Student: The target is a pentatricopeptide repeat-containing protein from Mesangiospermae.

Target sequence: MLMMLARNKMIEGARQVWMDLRSEDVRFDQHTYGDIVRAFCDGGLLDLGMEFYDDMRSSSDPPLSLPFRVILKGLIPFPELREKVKQDFLELFPDMIVYDPPDDLL

Starting binder: METEEQIAIIIILLSVIIPLLLRSPSYVLQILQSDLRYQKYKYSPKEKAIIEADKIEKYRTYKESMKRRKRLVKKLYKKIEKKIEKIKKQ

In silico complex, binder last:
């Protein structure tokens, strides 16, 4: 219980710091967003990772396919969230192929 | 949340974000090669050609993104220093 409250405070504090730091002169490109989202997902901070994903989607930069592939590989353990991101990807790149892992990896 | 806890959170985030932003392009090669393994077993020749062209172009642009990150990291570091100083004054 106390660890969950401390984690929630840490996540909220990180969000506040990030929102204060955002500006046009410190802008992540789409490749950088993909790497940040993936690192937070791999590190077990999925809520923060998905907030950076939302930031990536709201960026004025044109979307790129590689960041989605990086994120989708990091979301293999989380099938519901992976399917949501997969739908976003296919909406943006309808001619692209999503690589599914072999069944023995699930 | 106390000022010292806020500074600790910023330092932890820097410890994760800064090394990630300076990661070498070889990280992406591992991901691209893993995708090629799935390509061999599941896709038509047309689909494979699209995937291969996309991977070549994405690796090239990813390397360019890594070069630009050095300047971005310097800007981010300066803004974080200023934020920490502002918090300490409060």
């Amino acid at each position: 219980m106390l660890m969950m409250l401390a984690r929630n405070k840490m996540i909220e504090g990180a969000r506040q710091v990030w929102m204060d730091l955002r500006s046009e002169d410190v802008r992540f490109d789409q490749h950088t967003y993909g790497d940040i989202v993936r690192a937070f997902c791999d590190g077990g901070l999925l809520d923060l990772g998905m907030e950076f994903y939302d930031d990536m989607r709201s960026s004025s930069d044109p979307p790129l396919s590689l960041p989605f592939r990086v994120i989708l590989k990091g979301l293999i353990p989380f099938p519901e969230l992976r399917e949501k991101v997969k739908q976003d990807f296919l909406e943006l790149f309808p001619d692209m192929i999503v690589y599914d892992p072999p069944d023995d990896l699930l | 949340m106390e000022t010292e806890e806020q500074i600790a959170i910023i330092i932890i985030l820097l410890s994760v974000i800064i090394p990630l932003l300076l990661r070498s392009p070889s990280y992406v090669l591992q991901i691209l090669q893993s995708d090629l393994r799935y390509q061999k077993y599941k896709y038509s020749p047309k689909e494979k050609a699209i995937i291969e062209a996309d991977k070549i172009e994405k690796y090239r642009t990813y390397k360019e993104s890594m070069k630009r990150r050095k300047r971005l990291v310097k800007k981010l570091y300066k803004k974080i220093e200023k934020k920490i100083e502002k918090i300490k004054k409060q």

All structures and effects described here come from computation, not from experiment.

What does p.Tyr38Leu/p.Lys58Arg/p.Tyr62Val/p.Arg69Glu do to the binder?

Tutor: Originally, Tyr38 touches target Tyr99, Pro101 and Pro102, Lys58 touches target Leu66, and Tyr62 and Arg69 both bond to target Asp35. The combination is predicted to impair binding. Leu38 and Arg58 find contacts, but Val62 has none, and Glu69 puts a negative charge beside Asp35. Trading a salt bridge for repulsion probably contributes.

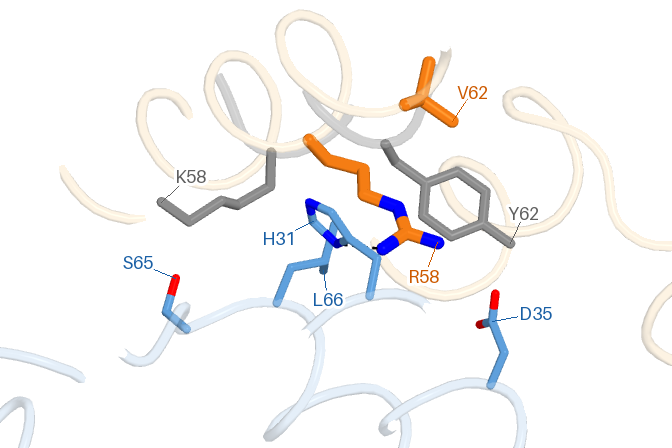
Binder p.Lys58Arg/p.Tyr62Val, with old side chains gray, new ones orange, and target His31, Asp35 and Leu66 blue. Each close-up shows one of several predicted models, with close polar atoms joined by dashes; the text counts only contacts that most of the models share.

Student: What about p.Ile17Leu/p.Lys58Arg, where the old residues touch target Phe40 and Leu66, respectively?

Tutor: Predicted binding is essentially unchanged, so the starting binder remains the parent sequence. Leu17 loses steady contact, while Arg58 hydrogen-bonds to target Ser65 but approaches the positive target Arg69. Gains and losses may cancel.

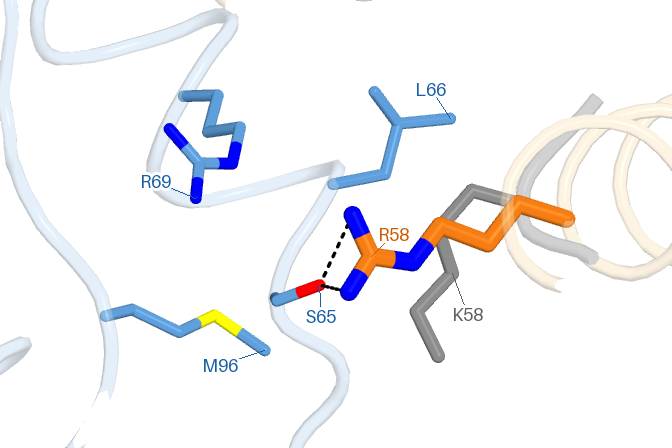
Binder p.Lys58Arg with target Ser65, Leu66 and Arg69.

Student: And p.Tyr62His/p.Leu76Ile, both in helix 4?

Tutor: Tyr62 meets target His31, Asp35 and Leu66, and Leu76 meets target Val26 and Phe28. The pair is computed to be neutral and is not kept. His62 preserves the hydrogen bond to Asp35 and Ile76 still reaches Val26, which may be enough to stand in for the originals.

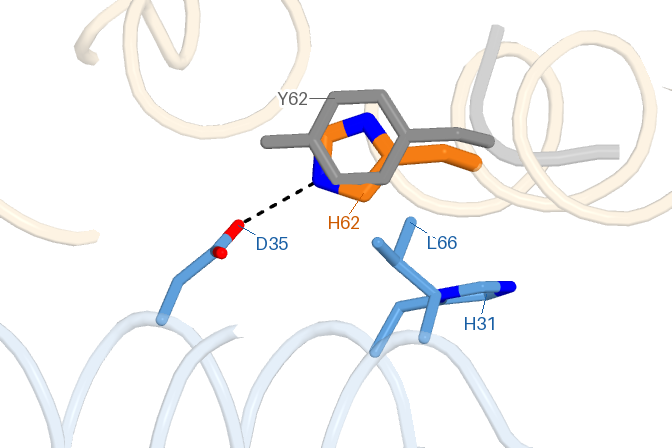
Binder p.Tyr62His with target His31, Asp35 and Leu66.

Student: How does p.Ile10Arg/p.Lys79Met fare?

Tutor: Ile10, in helix 1, rests against target Val17, while Lys79, in helix 4, contacts target Leu21, Ser23 and Val26. These mutations are expected to enhance affinity, and both enter the parent sequence. Arg10 keeps Val17 and adds target Gln16 and a salt bridge to Asp20; Met79 lies against target Asp20, Leu21 and Glu24. Arginine plausibly suits this spot because its long stem packs while its tip pairs with the acid, though either mutation could be responsible.

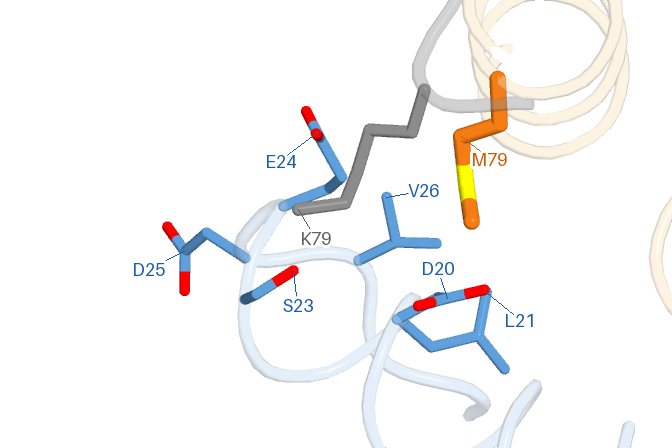
Binder p.Lys79Met with target Asp20, Leu21 and Glu24.

Student: In that parent sequence, Leu21 touches target Ile36 and Gln30 hydrogen-bonds to target Arg38. What happens with p.Leu21His/p.Gln30Lys?

Tutor: This is expected to hurt. Neither new residue holds a steady contact, and the binder shifts. Polar histidine may be a poor partner for Ile36, but the trial does not separate the mutations.

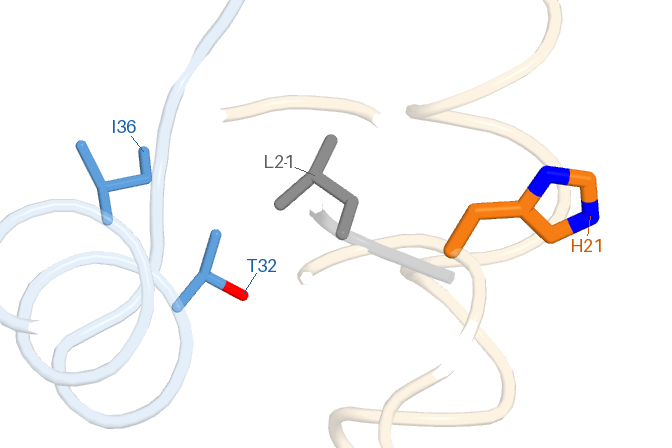
Binder p.Leu21His with target Thr32 and Ile36.

Student: What of p.Ile9Leu/p.Tyr38Phe/p.Tyr43Phe/p.Leu76Phe?

Tutor: Ile9 contacts target Lys9 and Met10, Tyr38 contacts target Tyr99 and Leu105, Tyr43 has no steady partner, and Leu76 grazes target Leu21. The set is computed to be unfavorable. Phe43 and Phe76 gain hydrophobic contacts, but Leu9 only brushes target Gly13 and Phe38 disengages, losses that perhaps outweigh the gains.

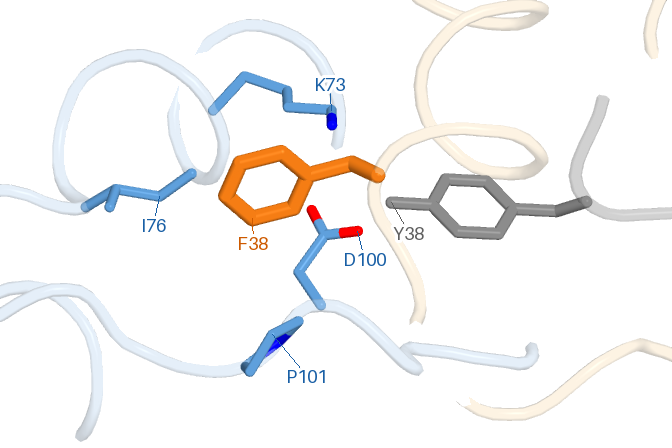
Binder p.Tyr38Phe with target Lys73, Ile76, Asp100 and Pro101, the old binder overlaid on the new pose.

Student: Suppose the change is p.Tyr43Phe/p.Lys75Arg, with Tyr43 initially unengaged and Lys75 against target Val26?

Tutor: Expected affinity stays about level, and the parent sequence stands. Phe43 reaches target Ile97 and Tyr99, and Arg75 hydrogen-bonds to the target backbone at Glu24 and Asp25. The added contacts bring no evident benefit.

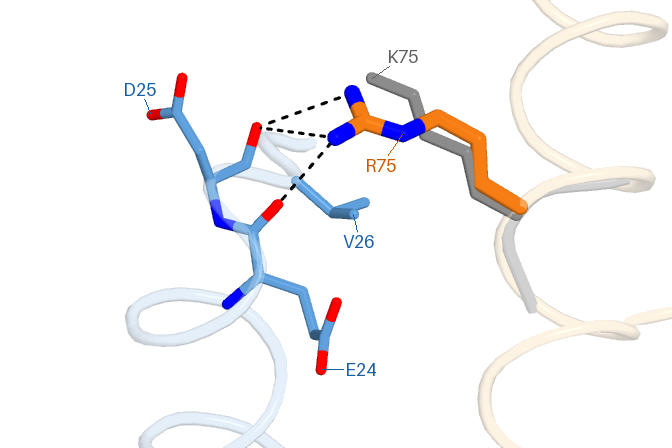
Binder p.Lys75Arg with target Glu24, Asp25 and Val26.

Student: What follows from p.Ile17Val/p.Leu20Gln/p.Asp54Ser/p.Arg68Gln?

Tutor: Ile17 and Leu20 share target Phe40, while Asp54 and Arg68 form salt bridges with target Arg69 and Asp29, respectively. This trial is predicted to impair binding severely. The binder shifts, with Val17 touching target Trp18 and Phe40 and Gln20 touching target Ala39, but Ser54 and Gln68 lose their partners. Removing the charge pairs is a likely cause.

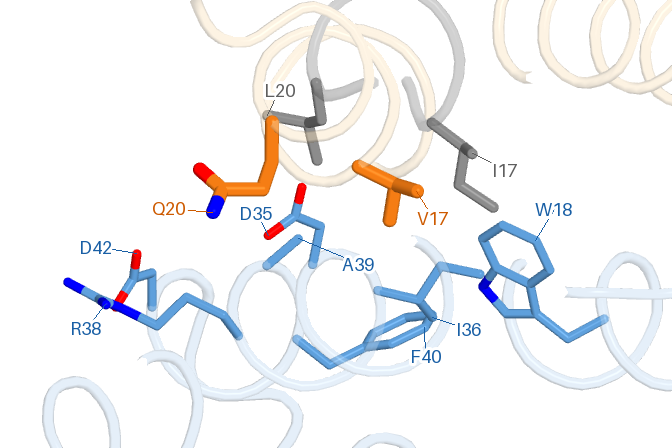
Binder p.Ile17Val/p.Leu20Gln with target Trp18, Ala39 and Phe40.

Student: And p.Ser24Gly/p.Gln30Lys? Ser24, in a loop, hydrogen-bonds to target Asp35, as Gln30 does to target Arg38.

Tutor: The pair is expected to help and is carried forward. Gly24 only skims Asp35, Lys30 meets target Lys73, and binder Lys75 gains contact with target Glu24. Since p.Gln30Lys also appears in an unfavorable pair, glycine may be letting the loop settle, but neither mutation is tested alone.

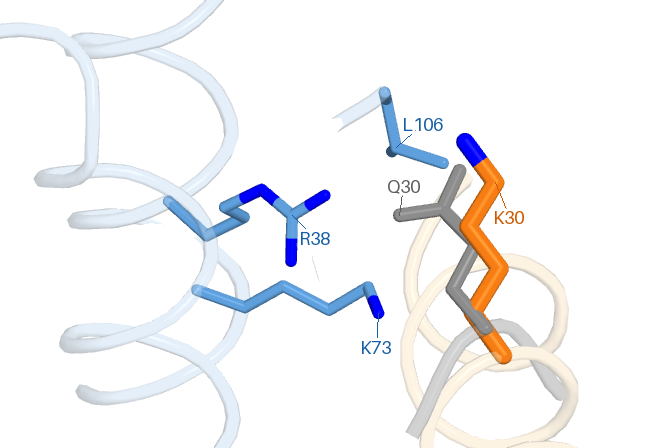
Binder p.Gln30Lys with target Arg38, Lys73 and Leu106.

Student: How about p.Leu13Ala/p.Leu32Arg/p.Ile50Ala/p.Tyr62Ser?

Tutor: Leu13 covers target Met10, Gly13, Ala14 and Val17, Leu32 lacks a steady partner, Ile50 grazes target Asp95 and Met96, and Tyr62 contacts target His31 and Asp35. Together the mutations are predicted to improve binding, giving a new parent sequence. The binder repositions: Ala13 sits against target Gly13 and Ala14, Arg32 pairs with target Asp42, Ala50 meets target Ile97 and Tyr99, and Ser62 is unengaged. Smaller side chains may let the helices seat better, and the new salt bridge may contribute.

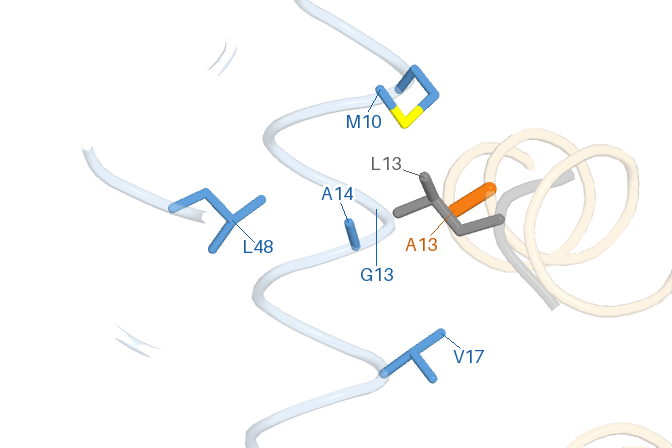
Binder p.Leu13Ala with target Met10, Gly13, Ala14 and Val17.

Student: What does p.Arg10Gln/p.Ala13Asp/p.Arg32Leu/p.Asp54Glu do from there?

Tutor: Arg10, Arg32 and Asp54 pair with target Asp20, Asp42 and Arg69, respectively, and Ala13 faces target Gly13 and Ala14. The change is expected to reduce affinity sharply. No reliable arrangement of the complex emerges, so new contacts are unknown. Plausibly, losing the arginines and forcing a charge into alanine's snug site both matter.

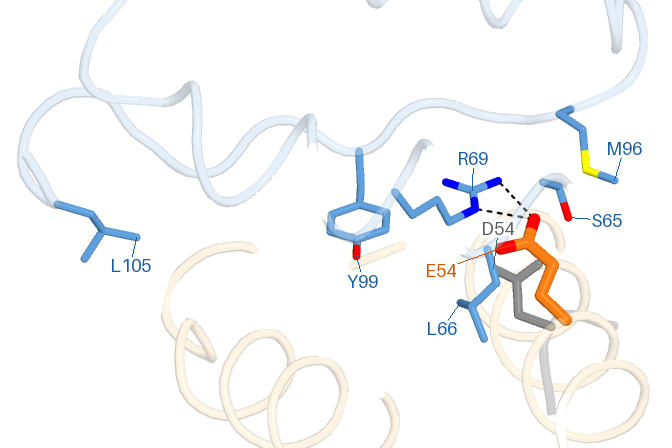
Binder p.Asp54Glu with target Ser65, Arg69 and Tyr99.

Student: And p.Leu20Phe/p.Lys58Leu/p.Arg69Leu/p.Lys75His?

Tutor: Leu20 touches target Ala39, and Lys58 bonds to the target backbone at Leu105 and Leu106. Binder Arg69 bonds to target His31, Thr32 and Asp35, and Lys75 pairs with target Glu24. The result is computed to be strongly unfavorable. In a shifted pose, Phe20 reaches target Asp42 and Gly43 and His75 hydrogen-bonds to Glu24, while Leu58 and Leu69 merely rest against target Leu66 and Asp35. Leucine cannot replace the lost polar bonds, which probably explains part of the decline.

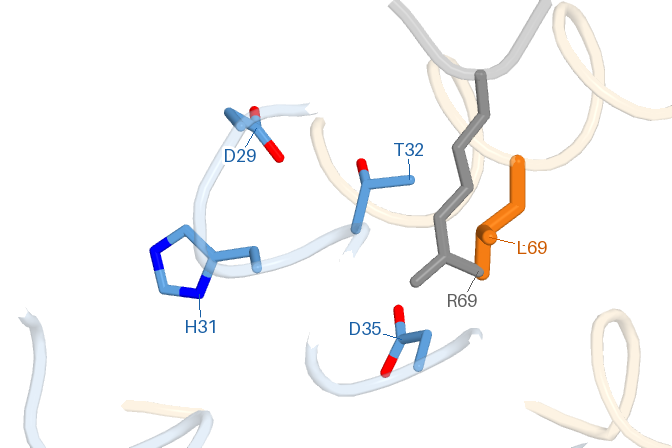
Binder p.Arg69Leu with target His31, Thr32 and Asp35.

Student: In p.Gln33Ala/p.Lys46Glu, Gln33 starts without a steady partner and Lys46 hardly reaches target Ile97. What is the prediction?

Tutor: The pair is expected to hurt. Ala33 stays unengaged and Glu46 contacts Ile97, while binder Tyr43 and Ile51 lose target Pro102. Contacts at the mutated positions do not explain the result.

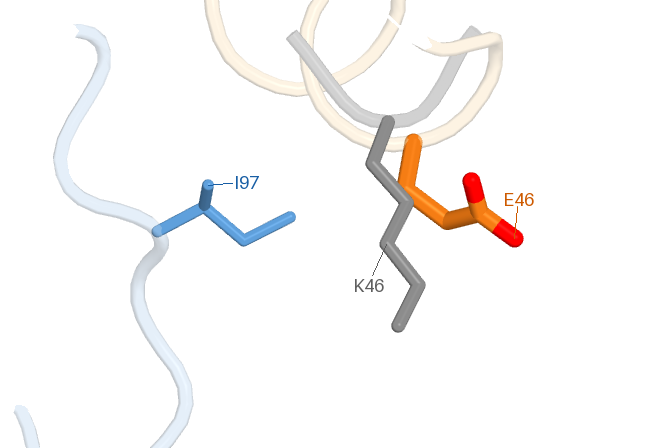
Binder p.Lys46Glu with target Ile97.

Student: What about p.Leu14Ile/p.Ile17Leu, where the old residues touch target Val17 and Ala14, respectively?

Tutor: That swap is predicted to impair binding. Ile14 keeps Val17, Leu17 turns to target Ile36, and binder Ile9 loses target Glu12 and Gly13. Altered branching may disturb how helix 1 sits, even with hydrophobicity conserved.

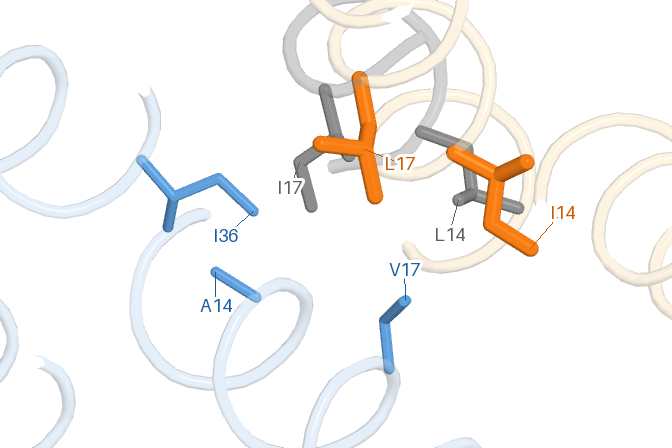
Binder p.Leu14Ile/p.Ile17Leu with target Ala14, Val17 and Ile36.

Student: How does p.Ile51Val/p.Glu57Gln turn out?

Tutor: Ile51 lies against target Tyr99 and Pro102, and Glu57 hydrogen-bonds to the target backbone at Ser65 and Leu66. These mutations are expected to reduce affinity greatly. The binder cannot be placed with confidence, so the reason is uncertain: valine may underfill its site, and neutral glutamine may accept those hydrogen bonds less well.

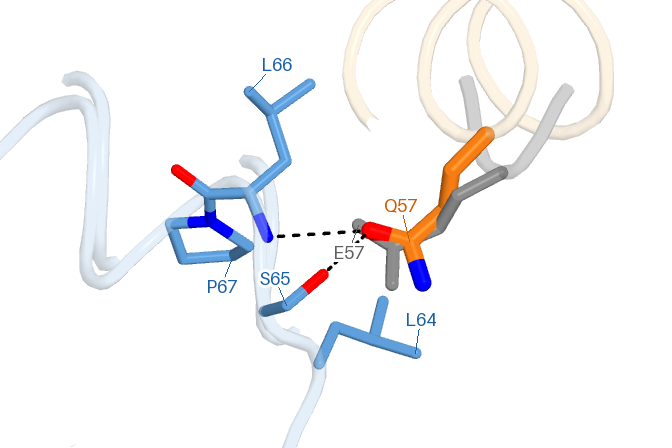
Binder p.Glu57Gln with target Leu64, Ser65 and Leu66.

Student: And p.Asp54Val/p.Arg68Asp?

Tutor: Asp54 bonds to target Ser65, Arg69 and Tyr99, while Arg68 contacts target Phe28 and Asp29 and pairs with target Asp61. This trial is computed to be highly unfavorable, and it yields no dependable pose. Presumably valine abandons the polar network, and the new aspartate is repelled by the target's acids.

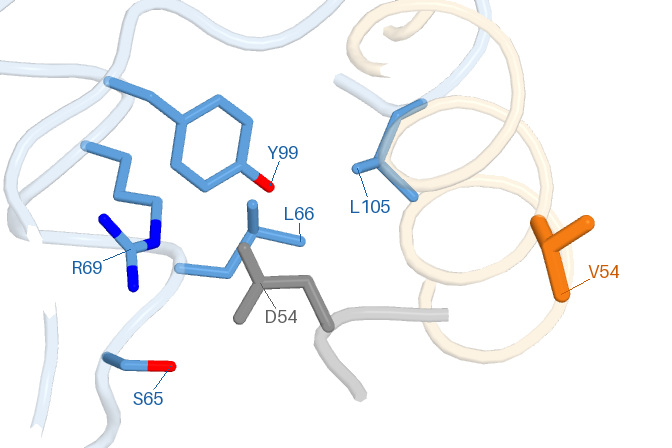
Binder p.Asp54Val overlaid on the earlier design's pose, with target Ser65, Arg69 and Tyr99.

Student: Which design comes out best overall?

Tutor: The one carrying p.Ile10Arg/p.Leu13Ala/p.Ser24Gly/p.Gln30Lys/p.Leu32Arg/p.Ile50Ala/p.Tyr62Ser/p.Lys79Met. This set is predicted to improve binding greatly over the start, with a confidently modelled interface.

Its sequence: METEEQIAIRIIALSVIIPLLLRGPSYVLKIRQSDLRYQKYKYSPKEKAAIEADKIEKYRTSKESMKRRKRLVKKLYKMIEKKIEKIKKQ

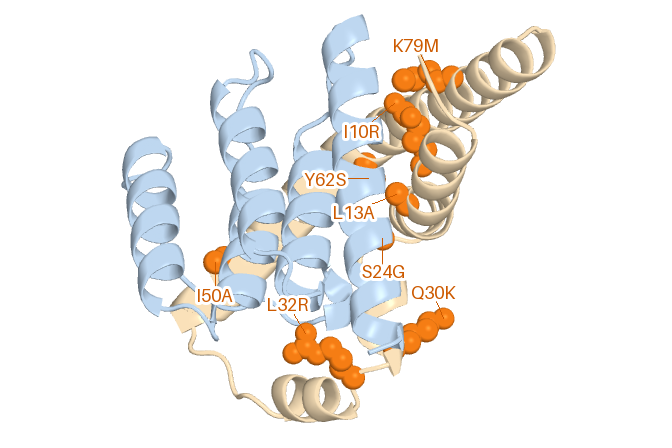
The whole final complex, with the target pale blue, the binder pale orange, and side chains that differ from the start as orange spheres.

Student: So what does this target want from a binder?

Tutor: The predictions favor a mostly hydrophobic face on helix 1: Ile9, Leu14, Ile17 and a small Ala13 against the target helix bearing Gly13, Ala14 and Val17, then Leu20 and Leu21 against target Ala39 and Ile36. On helix 4, they favor nonpolar Ala50 and Ile51 beside target Tyr99, and Met79 beside target Leu21.

They also favor matched charges. Binder Arg10, Arg32, Arg68 and Arg69 meet target Asp20, Asp42, Asp61 and Asp35, respectively, while binder Asp54 pairs with target Arg69 and binder Glu57 bonds around target Ser65. Binder position 62 appears not to need tyrosine.

Because mutations come in groups, individual roles remain inferences. Still, the predictions argue against removing or reversing those charges, putting polar residues at binder positions 13 and 21, or assuming that a conservative swap is harmless.